User: The universal stress protein from Burkholderiaceae sets a binder a mixed problem. Its site joins a greasy strip, shared by a helix and a strand, to a rim of charged side chains, most of them positive. A binder has to bury the grease, answer the charges and still line up with the strand's backbone. How does the parent sequence I'm starting from attempt that?
Target sequence: MYRKILVALDGSRLSLRAMDEAIQIAKLTHAHVHGVYVLDRAPAFPYTCHYDMAQLEAAFSHLGHASLDEATRALAVAGVDADTELIETKSMTEDIAACLQRCVKRYKPDLVVMGTHGRRGMRRSVFGSVAEQFVRGSTCPVLLVRAKRGKS
Starting binder: MDLIEIFAELIKRRPDPDDDDVLTLVVRAGGMSLADLQRSVAAVKTDGRLDVKADEFDGFRIVRFRRKS

Co-folded model of the target and the binder:
Amino acid sequence: MYRKILVALDGSRLSLRAMDEAIQIAKLTHAHVHGVYVLDRAPAFPYTCHYDMAQLEAAFSHLGHASLDEATRALAVAGVDADTELIETKSMTEDIAACLQRCVKRYKPDLVVMGTHGRRGMRRSVFGSVAEQFVRGSTCPVLLVRAKRGKS
Amino acid sequence: MDLIEIFAELIKRRPDPDDDDVLTLVVRAGGMSLADLQRSVAAVKTDGRLDVKADEFDGFRIVRFRRKS
Repeated sequence: MYRKILVALDGSRLSLRAMDEAIQIAKLTHAHVHGVYVLDRAPAFPYTCHYDMAQLEAAFSHLGHASLDEATRALAVAGVDADTELIETKSMTEDIAACLQRCVKRYKPDLVVMGTHGRRGMRRSVFGSVAEQFVRGSTCPVLLVRAKRGKS
Repeated sequence: MDLIEIFAELIKRRPDPDDDDVLTLVVRAGGMSLADLQRSVAAVKTDGRLDVKADEFDGFRIVRFRRKS
């Protein structure tokens, strides 16, 4: 049976847990895994000097590619059918969730896996802002992975 | 194998039985009937090793999976 899983990555430990869950699902279902790292350029657009913009973009791109390389390696070691993609927000008004939805339209996954909180998640929210915005626009099932609660 | 069964299996396969992980599945309420959801949840709970809770929030059905303590 054919299955396609999209995993949202942002370099956080939680997004790596989300990828681990996607890997386990793919092993059970023989699904293809598509790992997507979103480079959020929105904070950079309105406030950087033009002479500093190239350095800022290069730093963001380097971080995104390093994280994607780690994910690609983990997927290869796991032996699942997978590939990865880096995508960027297109404007000051496109948030990370909207960017992910563009990828969903192309890849057409049966399941999306993501962390409940990304790099900038809120401690007491049930959903992080990215997860909430993505879910509200989504037509396919979404699996949310959360951090383990501290017990001490 | 439907998604409810897959996620139930993931939780049962946790390598650390003391792991307090929760998997949360979110689906639009219009995309899955409550009766079908309840039947799938009931089927996976017969194992006795799972705590599966289904709820509704803001037009979505939310299913949380964890191992029974």

Advisor: It splits the work. On the binder's first helix, L3, I6, F7 and L10 cover the target's I25, L28, T29, L111, P141 and L143. The binder's first strand runs beside the target's V142–R146 strand, where T24 and V26 make backbone H-bonds with L144 and V142. Around the rim, the binder's R14 forms a salt bridge with the target's E21, D21 with R17, and D58 with R136. The R28 side chain H-bonds to the backbone of R136 and S138, while F60 packs against V135. All of this, structures and outcomes alike, is computed from predicted complexes and not measured, so whether any candidate really binds is unknown.

User: Would it be possible to tell me how binding shifts, if at all, in a candidate with L25→I and F60→K?

Advisor: It is predicted to shift sharply downward, so the parent sequence stays as it is. In the parent, L25 on the first strand only grazes the target's P141, V142 and L143, while F60 on the third strand packs against V135. With both mutations the model finds no placement it trusts, so there are no new contacts to read. K60 would set a charge against a greasy valine, which may contribute, but the pair can't be separated.

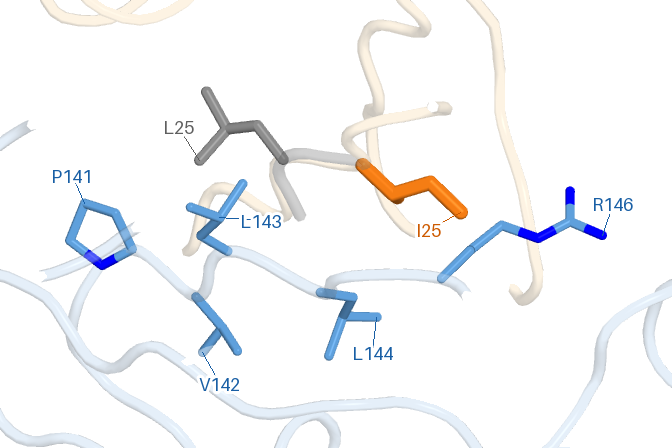
Close-up of L25→I, with the old side chain gray, the new one orange and the target's P141, V142, L143, L144 and R146 blue. These views use one predicted model apiece and draw its polar contacts as dashes; the description keeps to bonds found in a majority of the models.

User: Is the L23→T, D58→E candidate predicted to strengthen or weaken binding to the target?

Advisor: Predicted to weaken it; the parent is unchanged. L23, on the first strand, packs on the target's E21, whereas T23 packs on L143 instead. E58 keeps the loop's salt bridge with R136. Elsewhere, I62 gains F127, but I6 loses I25 and F7 loses L111. Threonine is smaller and less greasy than leucine, which may explain part of the loss, though two mutations changed together.

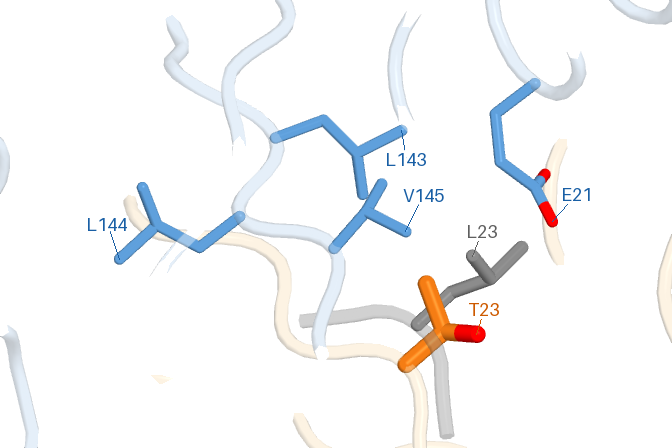
Close-up of L23→T beside the target's E21, L143, L144 and V145.

User: Quick sanity check on F60→Y: gain, loss or wash?

Advisor: A wash, by prediction, and the parent stays. Y60 still packs on the target's V135, and its side chain adds an H-bond to that residue's backbone. F57 also comes to rest on V126. The aromatic ring is kept, which probably matters more here than the extra polar contact.

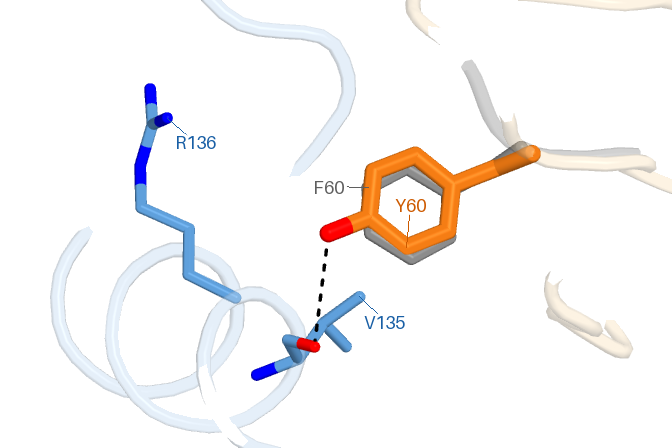
Close-up of F60→Y beside the target's V135 and R136.

User: Is binding to the target enhanced by the variant with L10→I and R14→E?

Advisor: No, predicted binding is diminished, and the parent carries on. L10, on the helix, packs on the target's Q24, I25 and L28; I10 holds none of them steadily. R14, in the loop that follows, sits near the like-charged R17 but forms a salt bridge with E21. E14 has no steady contact, although D19 now packs on K148. Reversing the charge at 14 removes the attraction to E21, a plausible cost, but the share owed to I10 is unknown.

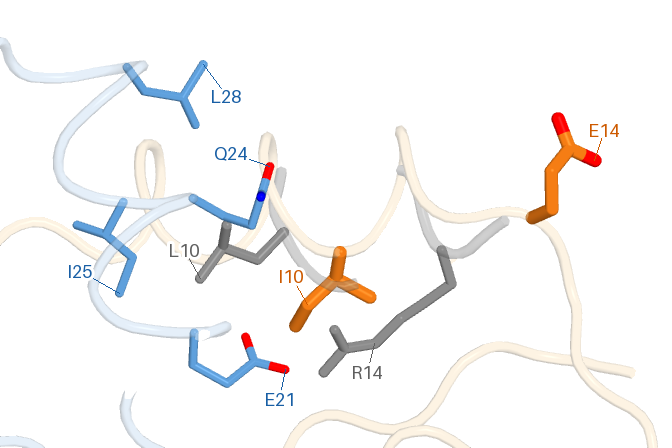
Close-up of L10→I and R14→E beside the target's E21, Q24, I25 and L28.

User: I'm worried L23→I might wreck binding. Should I be?

Advisor: Yes, binding is predicted to worsen, so L23 remains in the parent. As with threonine at this position, the contact moves from the target's E21 to L143. This time the mutation stands alone, so the loss belongs to it. Isoleucine is about as greasy as leucine, so the difference is probably one of shape.

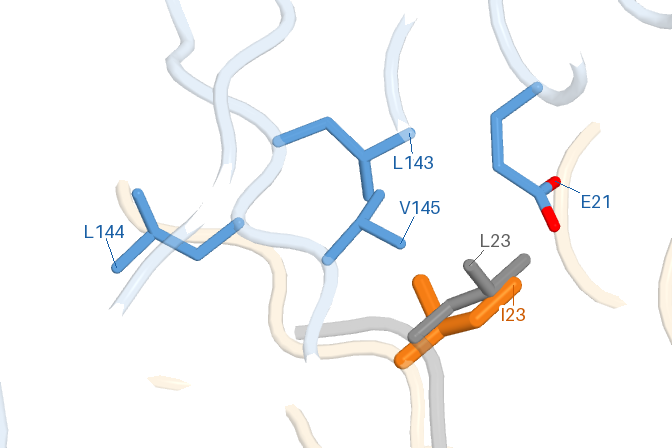
Close-up of L23→I beside the target's E21, L143, L144 and V145.

User: How would binding shift, if at all, with R13→Y?

Advisor: It is predicted to shift downward, and the parent holds. R13, near the end of the helix, merely brushes the target's L28, and Y13 has no steady contact at all. So little touches the target either way that the contacts don't explain the drop.

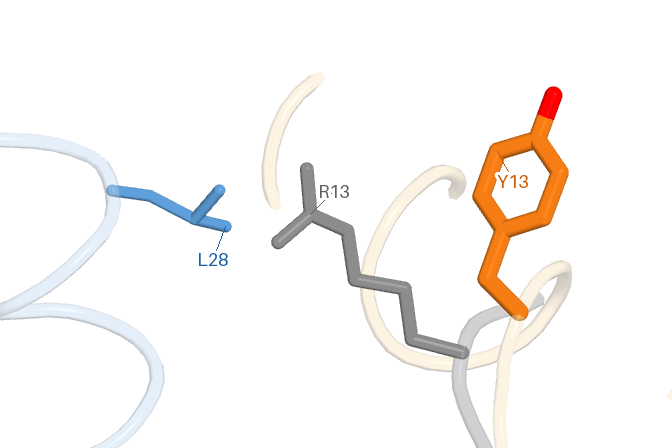
Close-up of R13→Y beside the target's L28.

User: And is a candidate pairing R13→V with R64→F predicted to strengthen or weaken binding?

Advisor: Predicted to weaken it; neither mutation is kept. V13 loses the faint touch on the target's L28. On the third strand, F64 skims V126 just as R64 does. Both replacements tried at position 13 discard its positive charge, but the contacts don't show why that would matter, and R64→F may share the blame here.

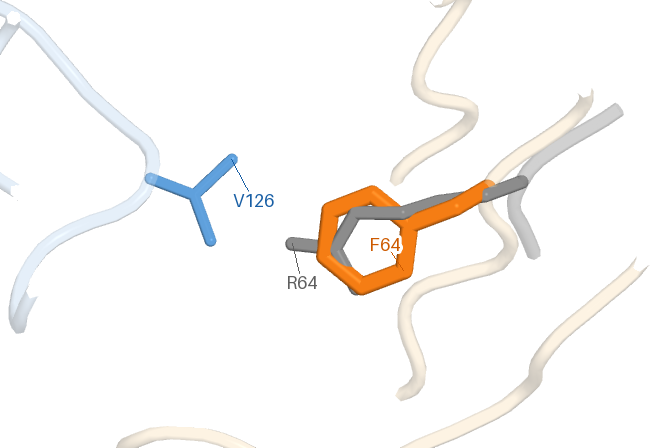
Close-up of R64→F beside the target's V126.

User: L10→T with L25→Q: gain, loss or wash?

Advisor: A predicted loss, leaving the parent alone. T10 still packs on the target's Q24 and I25 but gives up L28, while Q25 packs on L143. The whole binder also shifts: T24 loses its backbone H-bond with L144, the R28 side chain H-bonds to the backbone of V135, and F57 packs on F127. Both mutations put polar groups beside greasy residues, a likely handicap, though their effects can't be told apart.

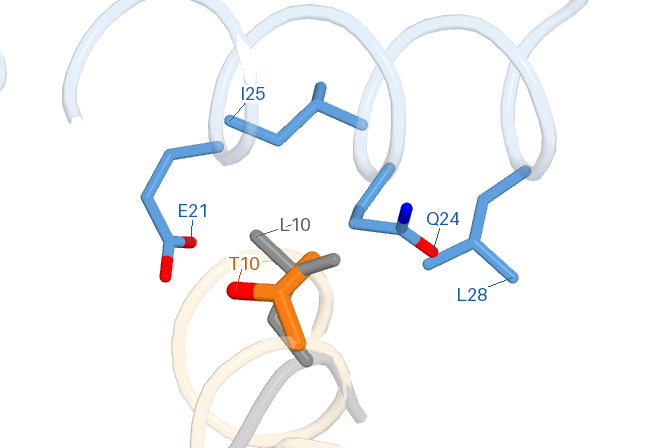
Close-up of L10→T beside the target's E21, Q24, I25 and L28.

User: Is binding enhanced by M1→D together with V26→M?

Advisor: No, it is predicted to be diminished, and the parent keeps both original residues. Position 1 has no steady contact before or after. V26, on the first strand, packs on the target's L144 and makes a backbone H-bond with V142. M26 keeps both and adds F127 and V135, yet the helix's I6 loses I25. Methionine's longer side chain may fit less neatly than valine, so more contacts at one position don't guarantee a better interface.

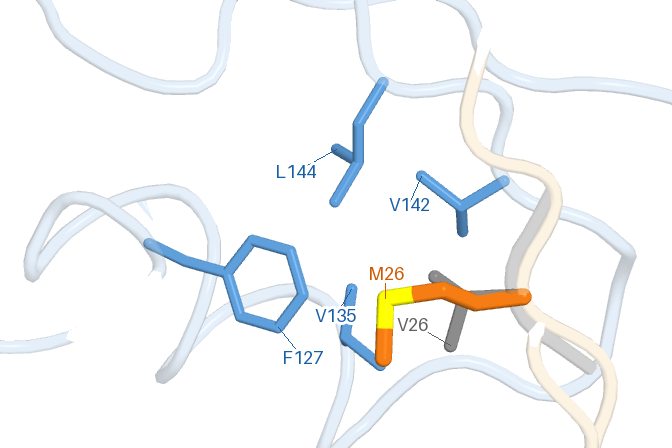
Close-up of V26→M beside the target's F127, V135, V142 and L144.

User: I'm worried about F60→Q. Should I be?

Advisor: Yes, binding is predicted to worsen, so F60 stays. Q60 just grazes the target's V135, where phenylalanine packs firmly. There are gains elsewhere: D19 packs on K148, D20 forms a salt bridge with R149, and R28 packs on T139 while losing its H-bond to the backbone of R136. Those don't make up the difference. Glutamine is polar and has no ring, which probably suits V135 poorly, and here no second mutation clouds the result.

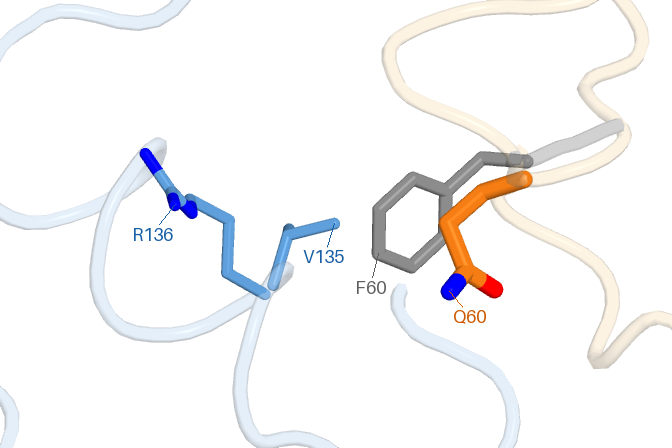
Close-up of F60→Q beside the target's V135 and R136.

User: How does binding shift, if at all, with V22→W and V26→F together?

Advisor: It is predicted to shift sharply downward, and the parent is untouched. V22 packs on the target's R146, and V26 lies against L144 with its backbone H-bond to V142. With both rings in place, the model has no placement it trusts. Two large side chains may be too bulky for a strand held this close to the target, but this candidate can't say which does more harm.

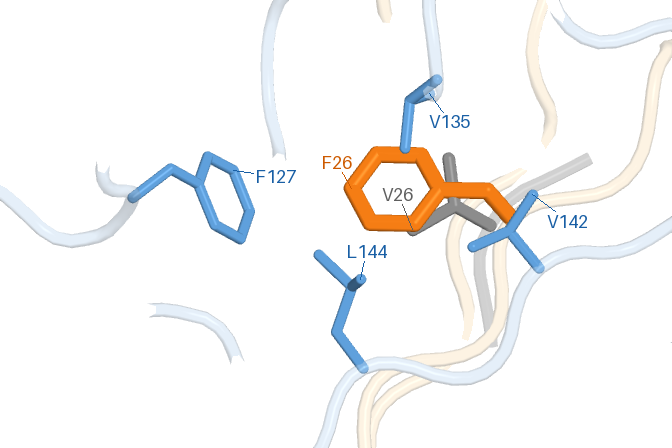
Close-up of V26→F beside the target's F127, V135, V142 and L144.

User: Is D21→V predicted to strengthen or weaken binding?

Advisor: Predicted to strengthen it, by a large margin, so V21 joins the parent sequence. D21, in the loop before the first strand, forms a salt bridge with the target's R17. V21 packs on R17 instead, and the binder's D19 takes up the salt bridge. Along the strand, V22 gains a backbone H-bond with R146, and L23 now packs on L143. The likely benefit is that a greasy contact is added while R17 keeps an acidic partner.

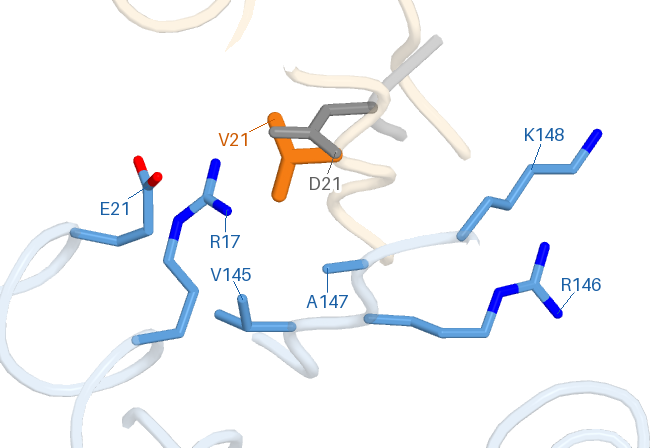
Close-up of D21→V beside the target's R17, E21, V145, R146, A147 and K148.

User: On that new parent, D20→G plus F60→H: gain, loss or wash?

Advisor: A predicted loss; the parent with V21 stands. D20, in the same loop, forms a salt bridge with the target's K148, while G20 only skims R146, A147 and K148. H60 still packs on V135 and H-bonds to its backbone through the side chain. F57 picks up F127 and E132, but V21 no longer packs on R17. Glycine has no side chain to offer K148 a charge, which may be the main cost, though H60 could contribute.

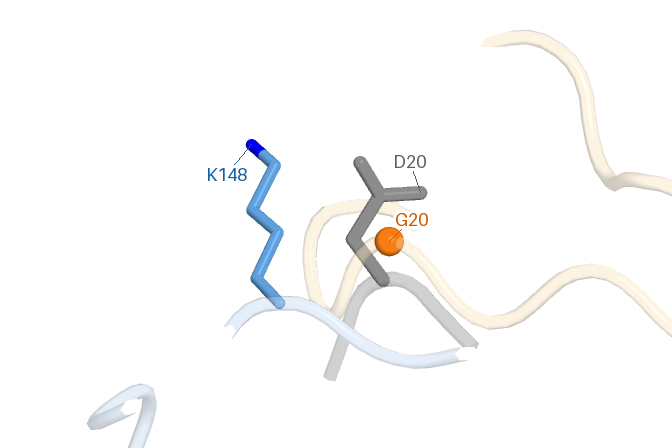
Close-up of D20→G beside the target's K148.

User: Is binding enhanced by F7→Y with E9→T?

Advisor: No, it is predicted to be greatly diminished, so neither is carried forward. F7, on the helix, packs on the target's I25, L111 and L143. Y7 keeps I25 and L143, loses L111, and both packs on and H-bonds to E21. E9's slight touch on L28 disappears with T9. Meanwhile L3 trades P141 for L111, and L23 loses L143. Tyrosine brings a polar hydroxyl to a greasy patch, a plausible problem, but E9→T came with it.

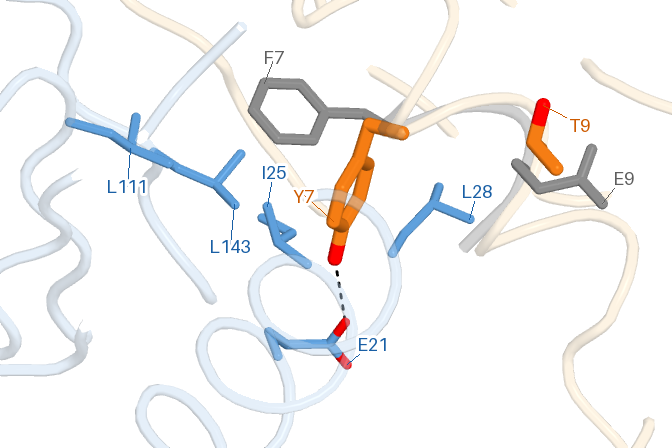
Close-up of F7→Y and E9→T beside the target's E21, I25, L28, L111 and L143.

User: I'm worried that L10→I and T24→I might wreck binding. Should I be?

Advisor: No, together they are predicted to enhance it, so the parent now carries I10, V21 and I24. I10 packs on the target's Q24, I25 and L28, where L10 in the previous parent reaches just the first two. I24, on the first strand, keeps the backbone H-bond with L144 and also packs on that leucine. Replacing polar threonine with a greasy residue plausibly suits L144. Still, the credit belongs to the pair, and L10→I fared badly earlier alongside R14→E.

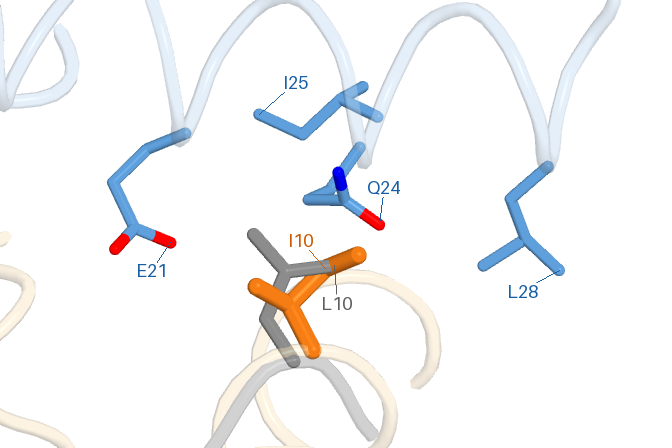
Close-up of L10→I beside the target's E21, Q24, I25 and L28.

User: How does binding shift, if at all, with R28→P and F57→Y?

Advisor: It isn't predicted to shift noticeably, and the parent stays. R28's side-chain H-bonds to the backbone of the target's R136 and S138 are gone, but P28 packs on T139, C140 and P141. Y57 packs on V126 and F127, where F57 only brushes R136. F60 also gains F127, while I24 loses L144, V27 loses P141, and D58 comes near the like-charged E132. The gains and losses may simply offset each other.

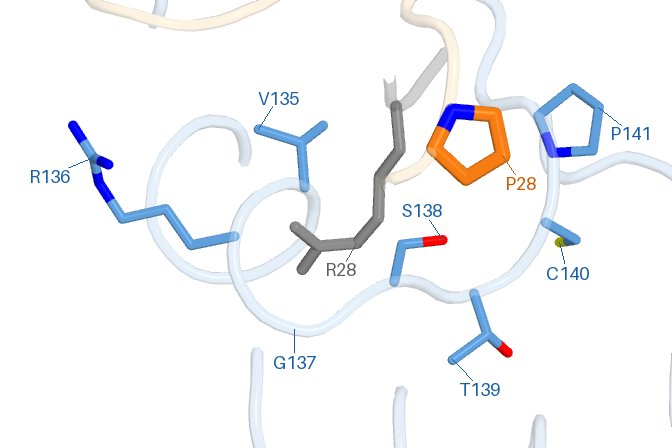
Close-up of R28→P beside the target's V135, R136, G137, S138, T139, C140 and P141.

User: Is P17→Y predicted to strengthen or weaken binding?

Advisor: Predicted to weaken it severely, so P17 stays. This loop proline has no steady contact, and Y17 merely grazes the target's R17 and E21. The damage shows nearby: D19 loses its salt bridge with the target's R17, L23 loses L143, and I24 loses L144. R14 does pack on Q24, but R64 moves near the like-charged R146. A bulky ring in place of a compact proline may push the loop out of position.

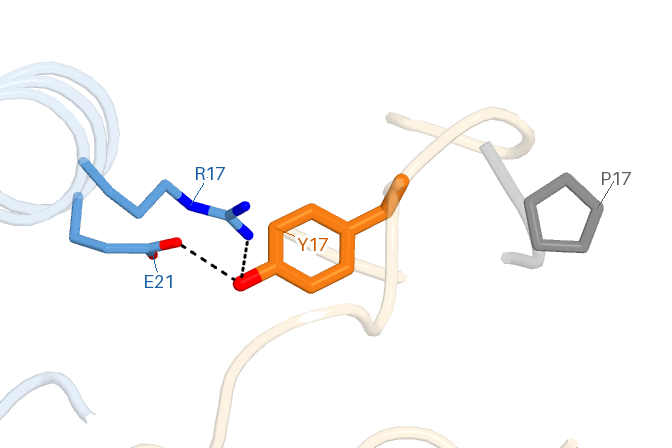
Close-up of P17→Y beside the target's R17 and E21, with the old binder laid onto the new pose.

User: S69→N: gain, loss or wash?

Advisor: A wash, by prediction, and the parent is unchanged. Position 69 is the end of the chain, and neither serine nor asparagine has a steady contact with the target. A swap between two small polar residues out there has little to act on.

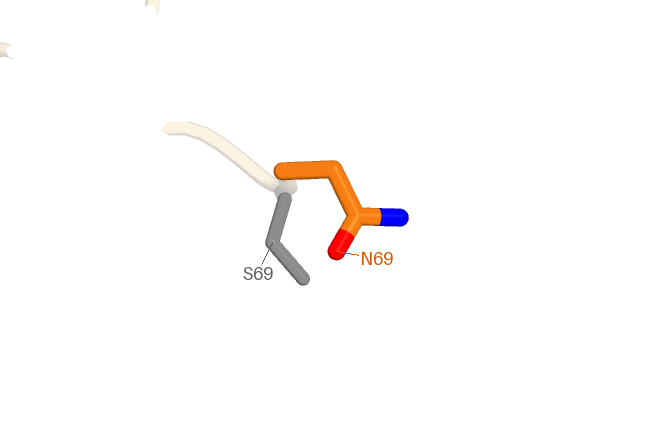
Close-up of S69→N, with no target residue near enough to be drawn.

User: Is binding enhanced by V22→W on its own?

Advisor: No, it is predicted to be diminished, and V22 is retained. W22 keeps the backbone H-bond with the target's R146. V21 shifts onto A147, and R66 no longer sits near the like-charged R146. Those contacts don't account for the loss; tryptophan's bulk is a reasonable suspect. Unlike the earlier candidate that paired it with V26→F, this one still has a readable placement.

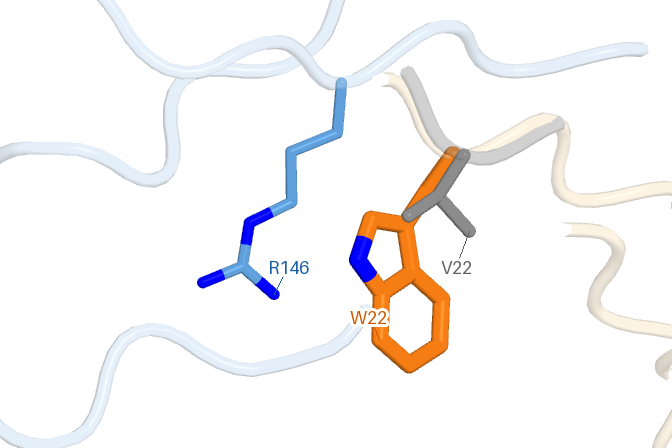
Close-up of V22→W beside the target's R146.

User: Which candidate comes out best overall, then?

Advisor: The parent carrying L10→I, D21→V and T24→I. It is predicted to be far better than the starting binder, and its modelled interface is a confident one.
Best design: MDLIEIFAEIIKRRPDPDDDVVLILVVRAGGMSLADLQRSVAAVKTDGRLDVKADEFDGFRIVRFRRKS

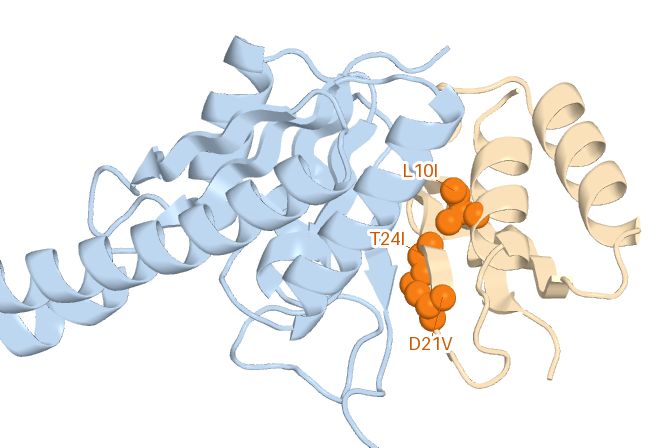
The whole final complex, target pale blue and binder pale orange, with the side chains that differ from the start shown as orange spheres.

User: So what does this target want from a binder?

Advisor: The predictions favor a greasy helix face, with L3, I6, F7 and I10 set against the target's I25, L28, T29, L111, P141 and L143. Position 10 does best as isoleucine, but only in company with I24, so its own share is unsettled. F7 looks worth keeping, though tyrosine there was tested only alongside E9→T.

The first strand should stay aligned with V142–R146 through the backbone H-bonds of V22, I24 and V26. Its side chains need to be greasy and well shaped. Leucine is favored at 23, since isoleucine alone weakens predicted binding. Valine is favored at 22 over tryptophan, and larger residues at 26 lost out in both pairs that included them.

In the loop, acids suit the positive rim: D19 pairs with R17, and D20 sits by K148. Not every loop position should be charged, because V21 on R17 gives the clearest single gain. P17 is best left alone despite touching nothing. R14 answers E21, and D58 answers R136, where glutamate can form the same salt bridge.

Position 60 wants a phenylalanine or tyrosine ring against V135; glutamine alone is worse, and lysine and histidine appeared only in losing pairs. R28 seems more replaceable, given that proline with F57→Y changes little. What to avoid, then, is polar residues facing the grease, bulky rings on the first strand, and anything that disturbs the loop holding D19 in place.